The target was a YhbY family RNA-binding protein from a Betaproteobacteria bacterium, possibly one domain of it, and the binder was a nanobody.

Target sequence: MSAISPAERRALKARAQALDPVVLIGHDGLTAAVVAEIERALAAHELIKVRAGGMAREARALAMAEICERTGAAPVHSIGKVLLLWKENPQKREAERRRARALAAPIRSERPGSRSSSPPRGSAPRPGRRRTSR

Starting nanobody: QVQLVESGGGLVQPGGSLRLSCAASGIILSRYSAGWYRQAPGKQRELVARSFTRGIIVYADSVKGRFTISRDNDKSTVYLQMNSLKPEDTAVYYCNIRDVSARDINEGPSWGQGTQVTVSS

Folding the sequences together gives this model.
């Protein structure tokens, strides 16, 4: 993960002012479950605050470094007991761009031009083929 | 199996220097975060310095400016250069490594047996 530039850091700090923490590090510290929660929050929001209220300053510095190492996030800022993290999610940004283009494109009027052949009859749910999306 | 061997401890006068080494056999050190911790009699083990694979280094406030952690990935060795030593630095120093791919930060840490550092006139 490349370091963020000073200009990017400043912009991210400005965006973050209104954010609330979305992950809390409890008395058990930076567990695997907390790291997984941070990964999910970064994927969904890219820019997040994590509260480390029960940690001393050195433990918070360690936690920040460990989070960034494990998740690939960039450390943006640390104020008090709040850690600000950034991780770009290119798939999320591409989906947002596609949606924006679809909304801006002229919509063919009024009626979808949908004359379609009948769907195949007798579509059954697929048998229990193992797709491990669990 | 990971094996850690600390060395370089000893007796030194206040203001002196020591360099600790931690030979970490059986691993590709570049895939590990590595650190030094210390424990004085009657006290809990505490952070001294930790080096992360992406270049982040964290030092305890009490050692900043005096101690330097470094690593030689080709030799699978982690170092702690300790300068301007004080009697308060007297402790057993332990090397610790952790695989960056481990999900739980407590999973898979390895500790050596430690090396004694004594700062006394």
């Amino acid at each position: 993960m490349s370091a963020i530039s000073p200009a990017e850091r400043r912009a991210l700090k400005a965006r973050a002012q209104a954010l609330d923490p979305v992950v809390l590090i409890g008395h058990d510290g930076l567990t695997a479950a907390v790291v997984a929660e941070i990964e999910r929050a970064l994927a969904a929001h890219e820019l997040i605050k994590v509260r480390a209220g029960g940690m001393a300053r050195e433990a918070r510095a360690l936690a920040m470094a460990e989070i960034c190492e494990r998740t690939g996030a960039a450390p943006v800022h640390s104020i008090g007991k709040v850690l600000l993290l950034w991780k770009e999610n290119p798939q999320k940004r591409e989906a947002e761009r596609r949606r924006a283009r679809a909304l801006a494109a002229p919509i063919r009027s009024e009626r979808p031009g949908s004359r379609s052949s009948s769907p195949p009859r007798g579509s059954a749910p697929r048998p229990g083929r193992r797709r491990t999306s669990r | 199996q990971v094996q850690l061997v600390e060395s370089g401890g000893g007796l030194v006068q206040p203001g002196g220097s020591l360099r600790l080494s931690c030979a970490a056999s059986g691993i590709i050190l570049s895939r590990y975060s590595a650190g030094w911790y210390r424990q004085a009699p009657g006290k809990q083990r505490e952070l001294v310095a930790r080096s992360f694979t992406r270049g982040i280094i964290v030092y305890a406030d009490s050692v900043k400016g005096r101690f330097t952690i470094s690593r030689d990935n080709d030799k699978s060795t982690v170092y702690l250069q300790m300068n301007s030593l004080k009697p308060e630095d007297t402790a057993v120093y332990y090397c610790n490594i952790r695989d960056v791919s481990a999900r739980d930060i407590n999973e898979g840490p390895s500790w050596g047996q430690g090396t004694q550092v004594t700062v006394s006139s």

The site centred on a target helix running from Arg57 to Arg70, where Leu62 and Ala65 offered nonpolar surface beside the acidic Glu66 and Glu69. The nanobody's CDR2 and neighbouring framework lay along this helix, while CDR3 reached across to target Leu30 and Ala32. Numbering is sequential along each chain, not by an antibody scheme. All structures and effects on binding were computed, and none was measured. Each design was compared with its parent, the best design up to that point.

The first replacement, p.Ser33Ala in CDR1, was predicted to be deleterious. Serine had grazed target Glu66 and Glu69, whereas alanine grazed only Glu69, and binder Arg54 lost a hydrogen bond to the backbone of target Ala73. The hydroxyl may have suited these acidic surroundings, although such faint contacts explain little.

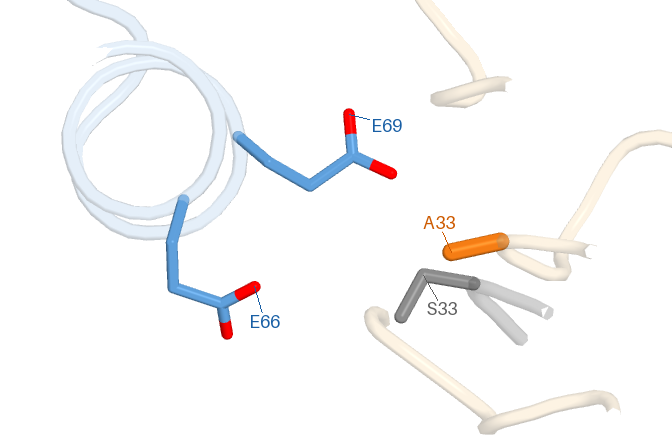
The p.Ser33Ala replacement beside Glu66 and Glu69, with the old side chain in gray, the new one in orange and target residues in blue. Only one of the repeated predictions is pictured each time, with dashes for its possible hydrogen bonds; the description keeps to bonds found in a majority of the models.

Combining p.Ser33Asp, p.Phe52Gln in CDR2 and p.Arg103His in CDR3 made a design far less likely to bind, by the model. No reliable pose emerged. Phe52 had rested against target Leu62, Ala65, Glu66 and Glu69, and Arg103 had brushed Ala32 and Glu39. Losing the ring or bringing an aspartate near glutamates could each have hurt, but the effects could not be separated.

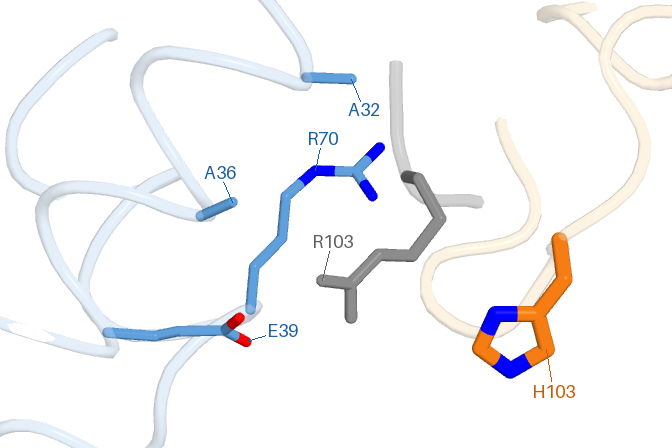
The p.Arg103His replacement near target Ala32, Ala36, Glu39 and Arg70, with the variant laid onto the parent's pose.

On its own, p.Phe52Leu was predicted to be severely damaging. The complex could no longer be placed with confidence. Leucine is hydrophobic but lacks a broad, flat face, so nonpolar character alone was apparently insufficient to cover this stretch of helix.

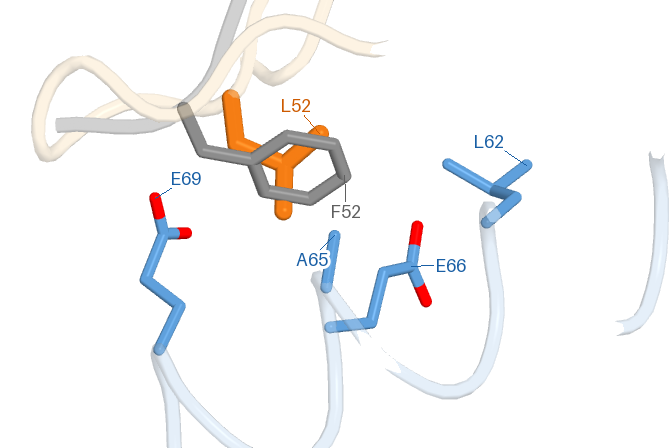
The p.Phe52Leu replacement with target Leu62, Ala65, Glu66 and Glu69.

The prediction for p.Phe52Pro was strongly deleterious too. Again there was no dependable pose. Proline has little reach and restricts the backbone, so it may have both removed the packing and distorted CDR2.

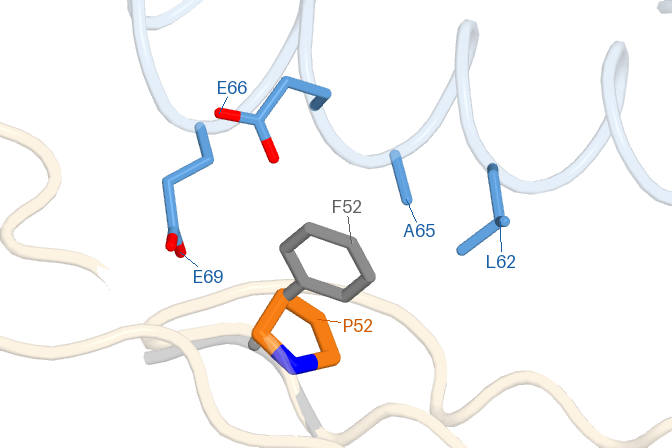
The p.Phe52Pro variant laid onto the parent's pose, with target Leu62, Ala65, Glu66 and Glu69.

With p.Phe52His, the model made binding much less likely. Histidine kept a flat ring, but a smaller and more polar one, and the binder's position was left uncertain. Aromaticity alone did not seem to be enough either.

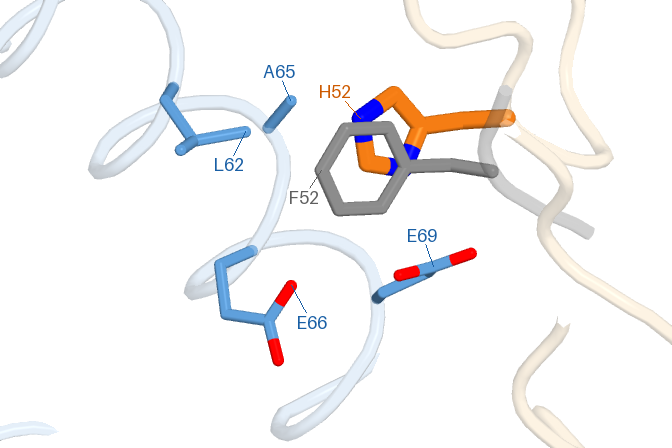
The p.Phe52His replacement with target Leu62, Ala65, Glu66 and Glu69.

Further along CDR2, p.Ile56Met was predicted to be beneficial. Isoleucine had packed only against target Ala65; methionine kept that contact and added Cys68 and the strand residue Pro75. Its longer, unbranched chain probably reached nonpolar surface that isoleucine could not. This design became the parent.

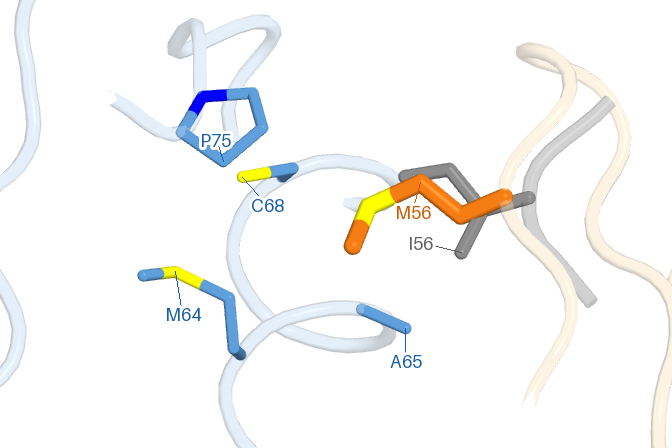
The p.Ile56Met replacement with target Met64, Ala65, Cys68 and Pro75.

In that background, p.Phe52Asn was predicted to be damaging. Asparagine hydrogen-bonded to the backbone of target Ala65 and packed against Glu69, but gave up Leu62 and Glu66. Binder Arg54 and Asp61 also lost contacts, with target Gly72 and Glu58 respectively. The new polar bond apparently did not repay the lost packing.

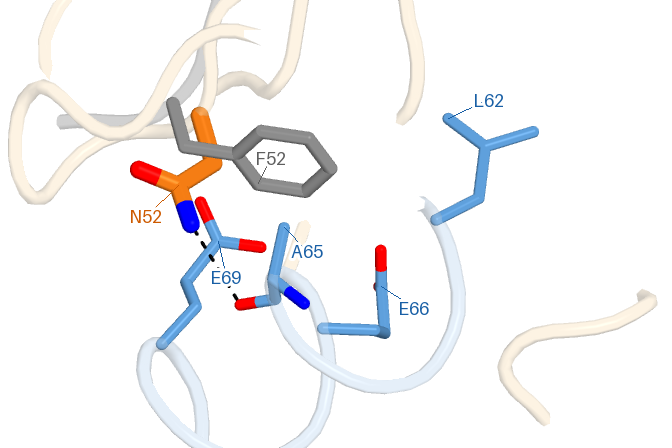
The p.Phe52Asn replacement with target Leu62, Ala65, Glu66 and Glu69.

Shortening a CDR3 side chain by p.Ile105Val was predicted to be neutral. Isoleucine had leaned on target Arg70, while valine made only glancing contact with Leu30, Glu66 and Arg70. The extra carbon seemed to contribute little, and the parent was retained.

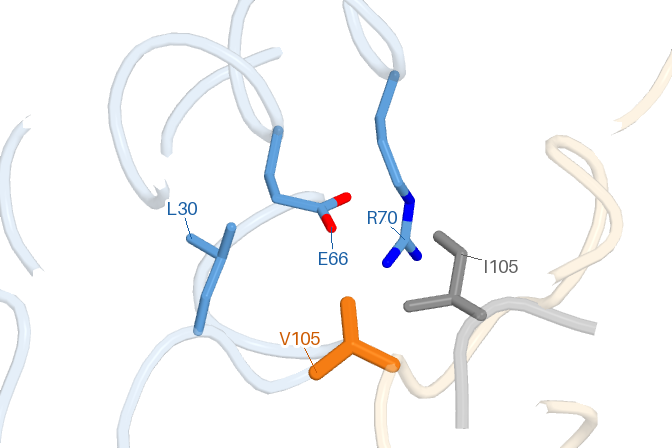
The p.Ile105Val replacement near target Leu30, Glu66 and Arg70, with the old binder laid onto the new pose.

Also in CDR3, p.Arg98Lys was tolerated in the prediction, though without a gain that would carry it forward. Lysine preserved both the salt bridge to target Glu66 and the closeness to the like-charged Arg70, while binder Asp61 lost its packing on target Glu58. Positive charge probably mattered more here than the group carrying it.

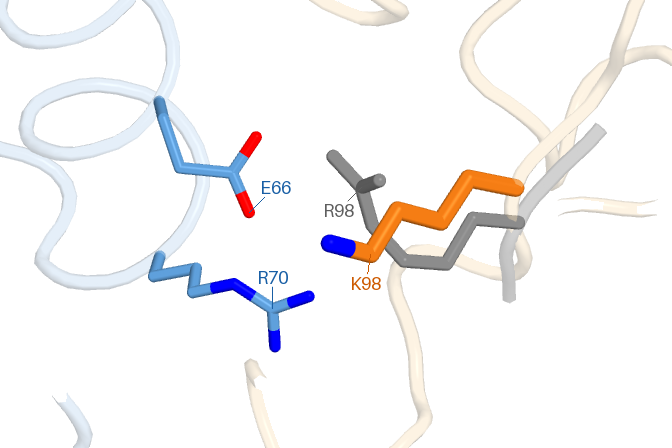
The p.Arg98Lys replacement with target Glu66 and Arg70.

The CDR2 replacement p.Arg54Asn was predicted to be advantageous. Arginine had made a main-chain hydrogen bond to target Glu69 and had both packed against Gly72 and bonded to its backbone. Asparagine simply packed against Glu69, and binder Asp61 lost its packing on target Glu58. The contacts did not explain the gain, though a compact polar residue may have suited the loop. This design became the parent.

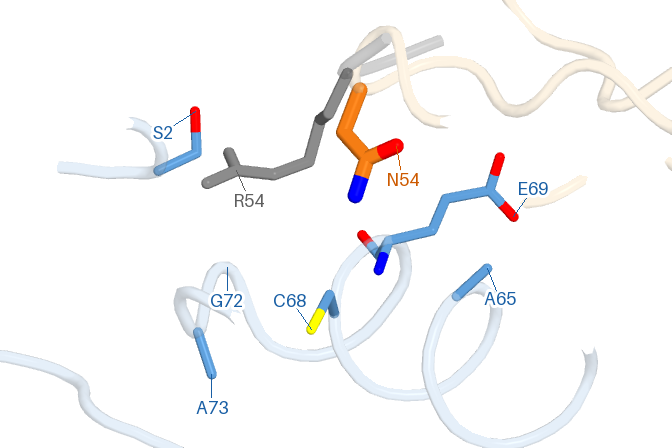
The p.Arg54Asn replacement with target Ser2, Ala65, Cys68, Glu69, Gly72 and Ala73.

Together, p.Phe52Trp, p.Asn54Ala and the CDR3 replacement p.Val100Ile were predicted to be highly deleterious. Tryptophan kept the contacts of phenylalanine and added a hydrogen bond to target Glu66. Ala54 bonded to target Glu69 through its backbone, and Ile100 packed on Glu69 as valine had. Binder Met56, however, lost target Pro75. Added bulk may have shifted the fit, but no single replacement could be blamed.

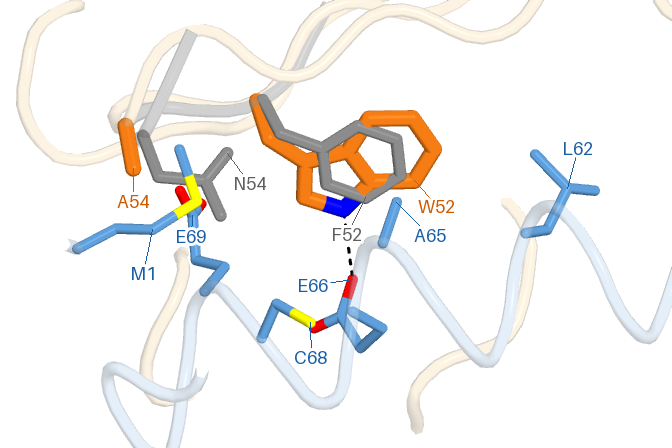
The p.Phe52Trp and p.Asn54Ala replacements with target Met1, Leu62, Ala65, Glu66, Cys68 and Glu69.

A design carrying p.Phe52Tyr, p.Val100Leu and p.Ile105Gln was far less likely to bind, by the model. Tyrosine held target Ala65, Glu66 and Glu69 but lost Leu62. Leu100 still packed on target Glu69, and Gln105 only grazed Arg70, whereas isoleucine had also brushed Ala32. Binder Arg98 was no longer near target Arg70, but any relief of repulsion was evidently outweighed. The lost Leu62 contact was one possible cause, untested in isolation.

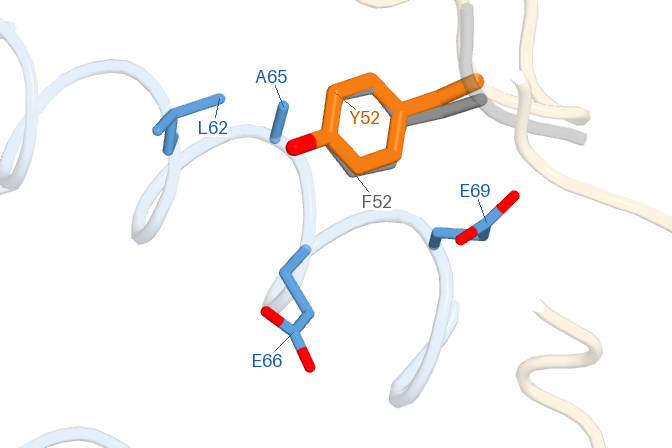
The p.Phe52Tyr replacement with target Leu62, Ala65, Glu66 and Glu69.

The CDR3 combination of p.Val100Ala, p.Ala102Val and p.Ile105Val was predicted to be beneficial. Ala100 kept the packing on target Glu69, and Val102 made a main-chain hydrogen bond to Arg70, which alanine had only grazed. Val105 packed against target Leu30, Glu66 and Arg70 and formed a backbone-to-backbone hydrogen bond with Leu30. Binder Arg103 now settled on target Ala32 and Val35, and binder Asp104 on Thr31. The whole loop seemed to sit more closely. Since p.Ile105Val alone had been neutral in an earlier parent, the credit belonged to the set, and all three were carried forward.

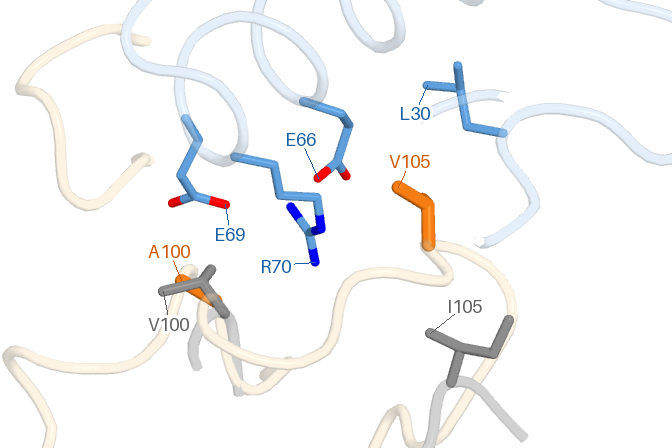
The p.Ile105Val and p.Val100Ala replacements near target Leu30, Glu66, Glu69 and Arg70, with the old binder laid onto the new pose.

Within that loop, p.Asp104Phe was predicted to be damaging. Aspartate had packed against target Thr31 and Ala32 and hydrogen-bonded to the Ala32 backbone, whereas phenylalanine found no stable contact. Binder Val102 lost its bond to target Arg70, and binder Arg103 its packing on Ala32 and Val35, although Asp61 regained contact with target Glu58. The carboxylate, well suited to accept a backbone hydrogen bond at the start of a helix, had probably anchored the loop.

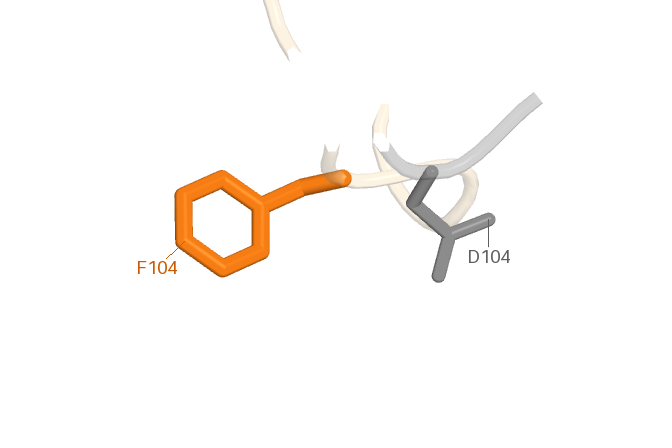
The p.Asp104Phe replacement, with the old binder laid onto the new pose and no target residue near enough to be drawn.

Introducing p.Phe52His, p.Arg103Lys and p.Asp104Glu together lowered the modelled likelihood of binding. Lys103 preserved the packing and the salt bridge to target Glu39 and added Ala36, while Glu104 kept the bond to the Ala32 backbone but no longer packed on that residue. His52 hydrogen-bonded to target Glu66 but lost Leu62, as did framework Leu47, and binder Asn106 lost its bond to the backbone of target Asp28. Histidine was a plausible culprit given its earlier result, though it was not isolated here.

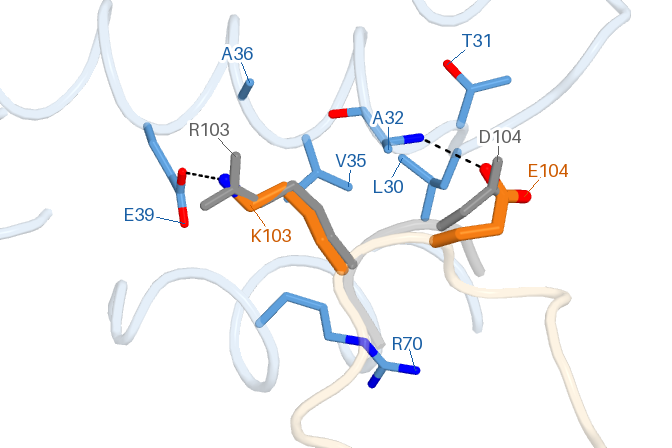
The p.Arg103Lys and p.Asp104Glu replacements with target Leu30, Thr31, Ala32, Val35, Ala36, Glu39 and Arg70.

The single replacement p.Phe52Val was deleterious in the prediction. Valine reached target Ala65 and Glu69 but neither Leu62 nor Glu66, and binder Leu47 also came away from Leu62. The side chain was probably too short to span the patch.

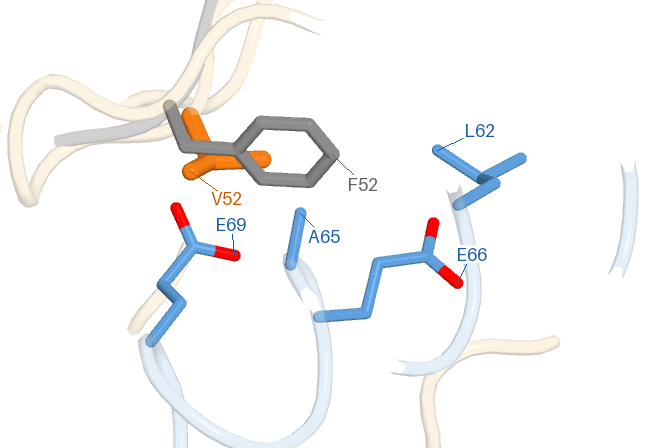
The p.Phe52Val replacement with target Leu62, Ala65, Glu66 and Glu69.

With p.Asn54Met, the nanobody was less likely to bind, by the model. Methionine kept asparagine's packing on target Met1 and Glu69 and added Cys68. Elsewhere, binder Asp61 gained packing on target Glu58, but Thr53 lost it on Glu69, Arg103 lost Val35, and Asp104 lost its hydrogen bond to Ala32. As with arginine, a long side chain here may have disturbed the wider fit.

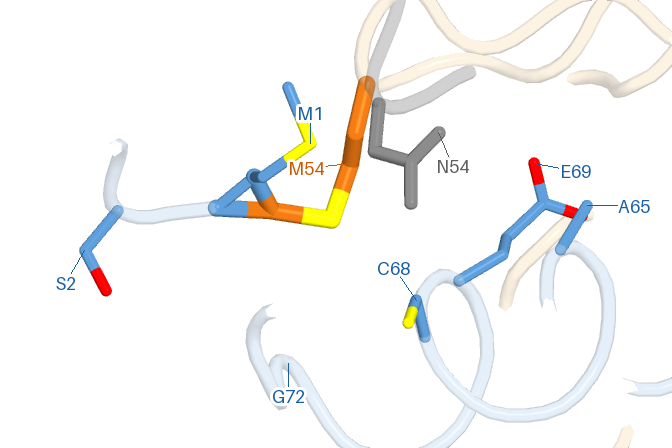
The p.Asn54Met replacement with target Met1, Ser2, Ala65, Cys68, Glu69 and Gly72.

In CDR2, p.Arg50Tyr was predicted to be neutral. Both residues packed against target Leu62, suggesting that this position supplied contact surface more than charge. The parent was retained.

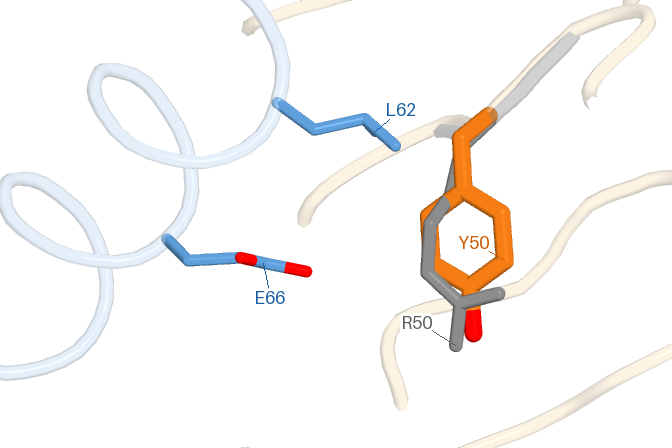
The p.Arg50Tyr replacement with target Leu62 and Glu66.

The best design overall carried p.Arg54Asn, p.Ile56Met, p.Val100Ala, p.Ala102Val and p.Ile105Val. It had a confidently modelled interface and was predicted to be far more likely to bind than the starting nanobody.

Final nanobody: QVQLVESGGGLVQPGGSLRLSCAASGIILSRYSAGWYRQAPGKQRELVARSFTNGMIVYADSVKGRFTISRDNDKSTVYLQMNSLKPEDTAVYYCNIRDASVRDVNEGPSWGQGTQVTVSS

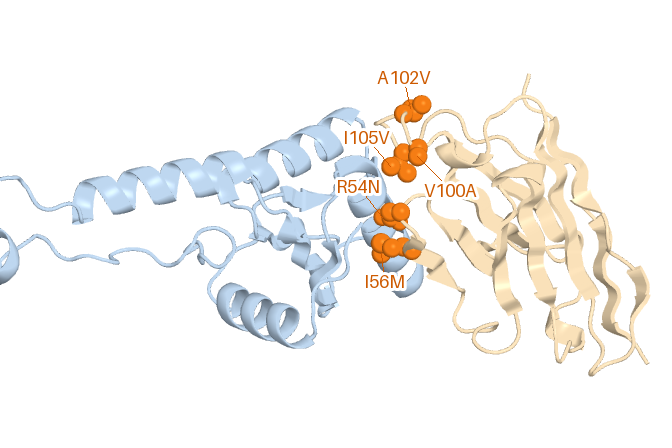
The final complex, with the target in pale blue, the binder in pale orange and side chains that differ from the start as orange spheres.

Against this target, the predictions favored nonpolar coverage of the main helix. Binder Phe52 was central, spanning target Leu62 to Glu69, with Leu47, Val58 and either arginine or tyrosine at position 50 also packing on Leu62. A long, flexible methionine at binder position 56 reached target Cys68 and Pro75, while position 54 did best with a compact asparagine. Polar contacts surrounded this core: binder Thr53 with target Glu69, Asp61 with Arg57, and arginine or lysine at position 98 with Glu66. In CDR3, the predictions favored Ala100, Val102 and Val105 as a set, with Arg103 paired to target Glu39 and Asp104 bonded to the Ala32 backbone. They disfavored every alternative tried for Phe52, alone or in combination, as well as alanine at 33, long side chains at 54 and phenylalanine at 104. An added local contact was no assurance of a predicted gain, particularly when contacts elsewhere gave way.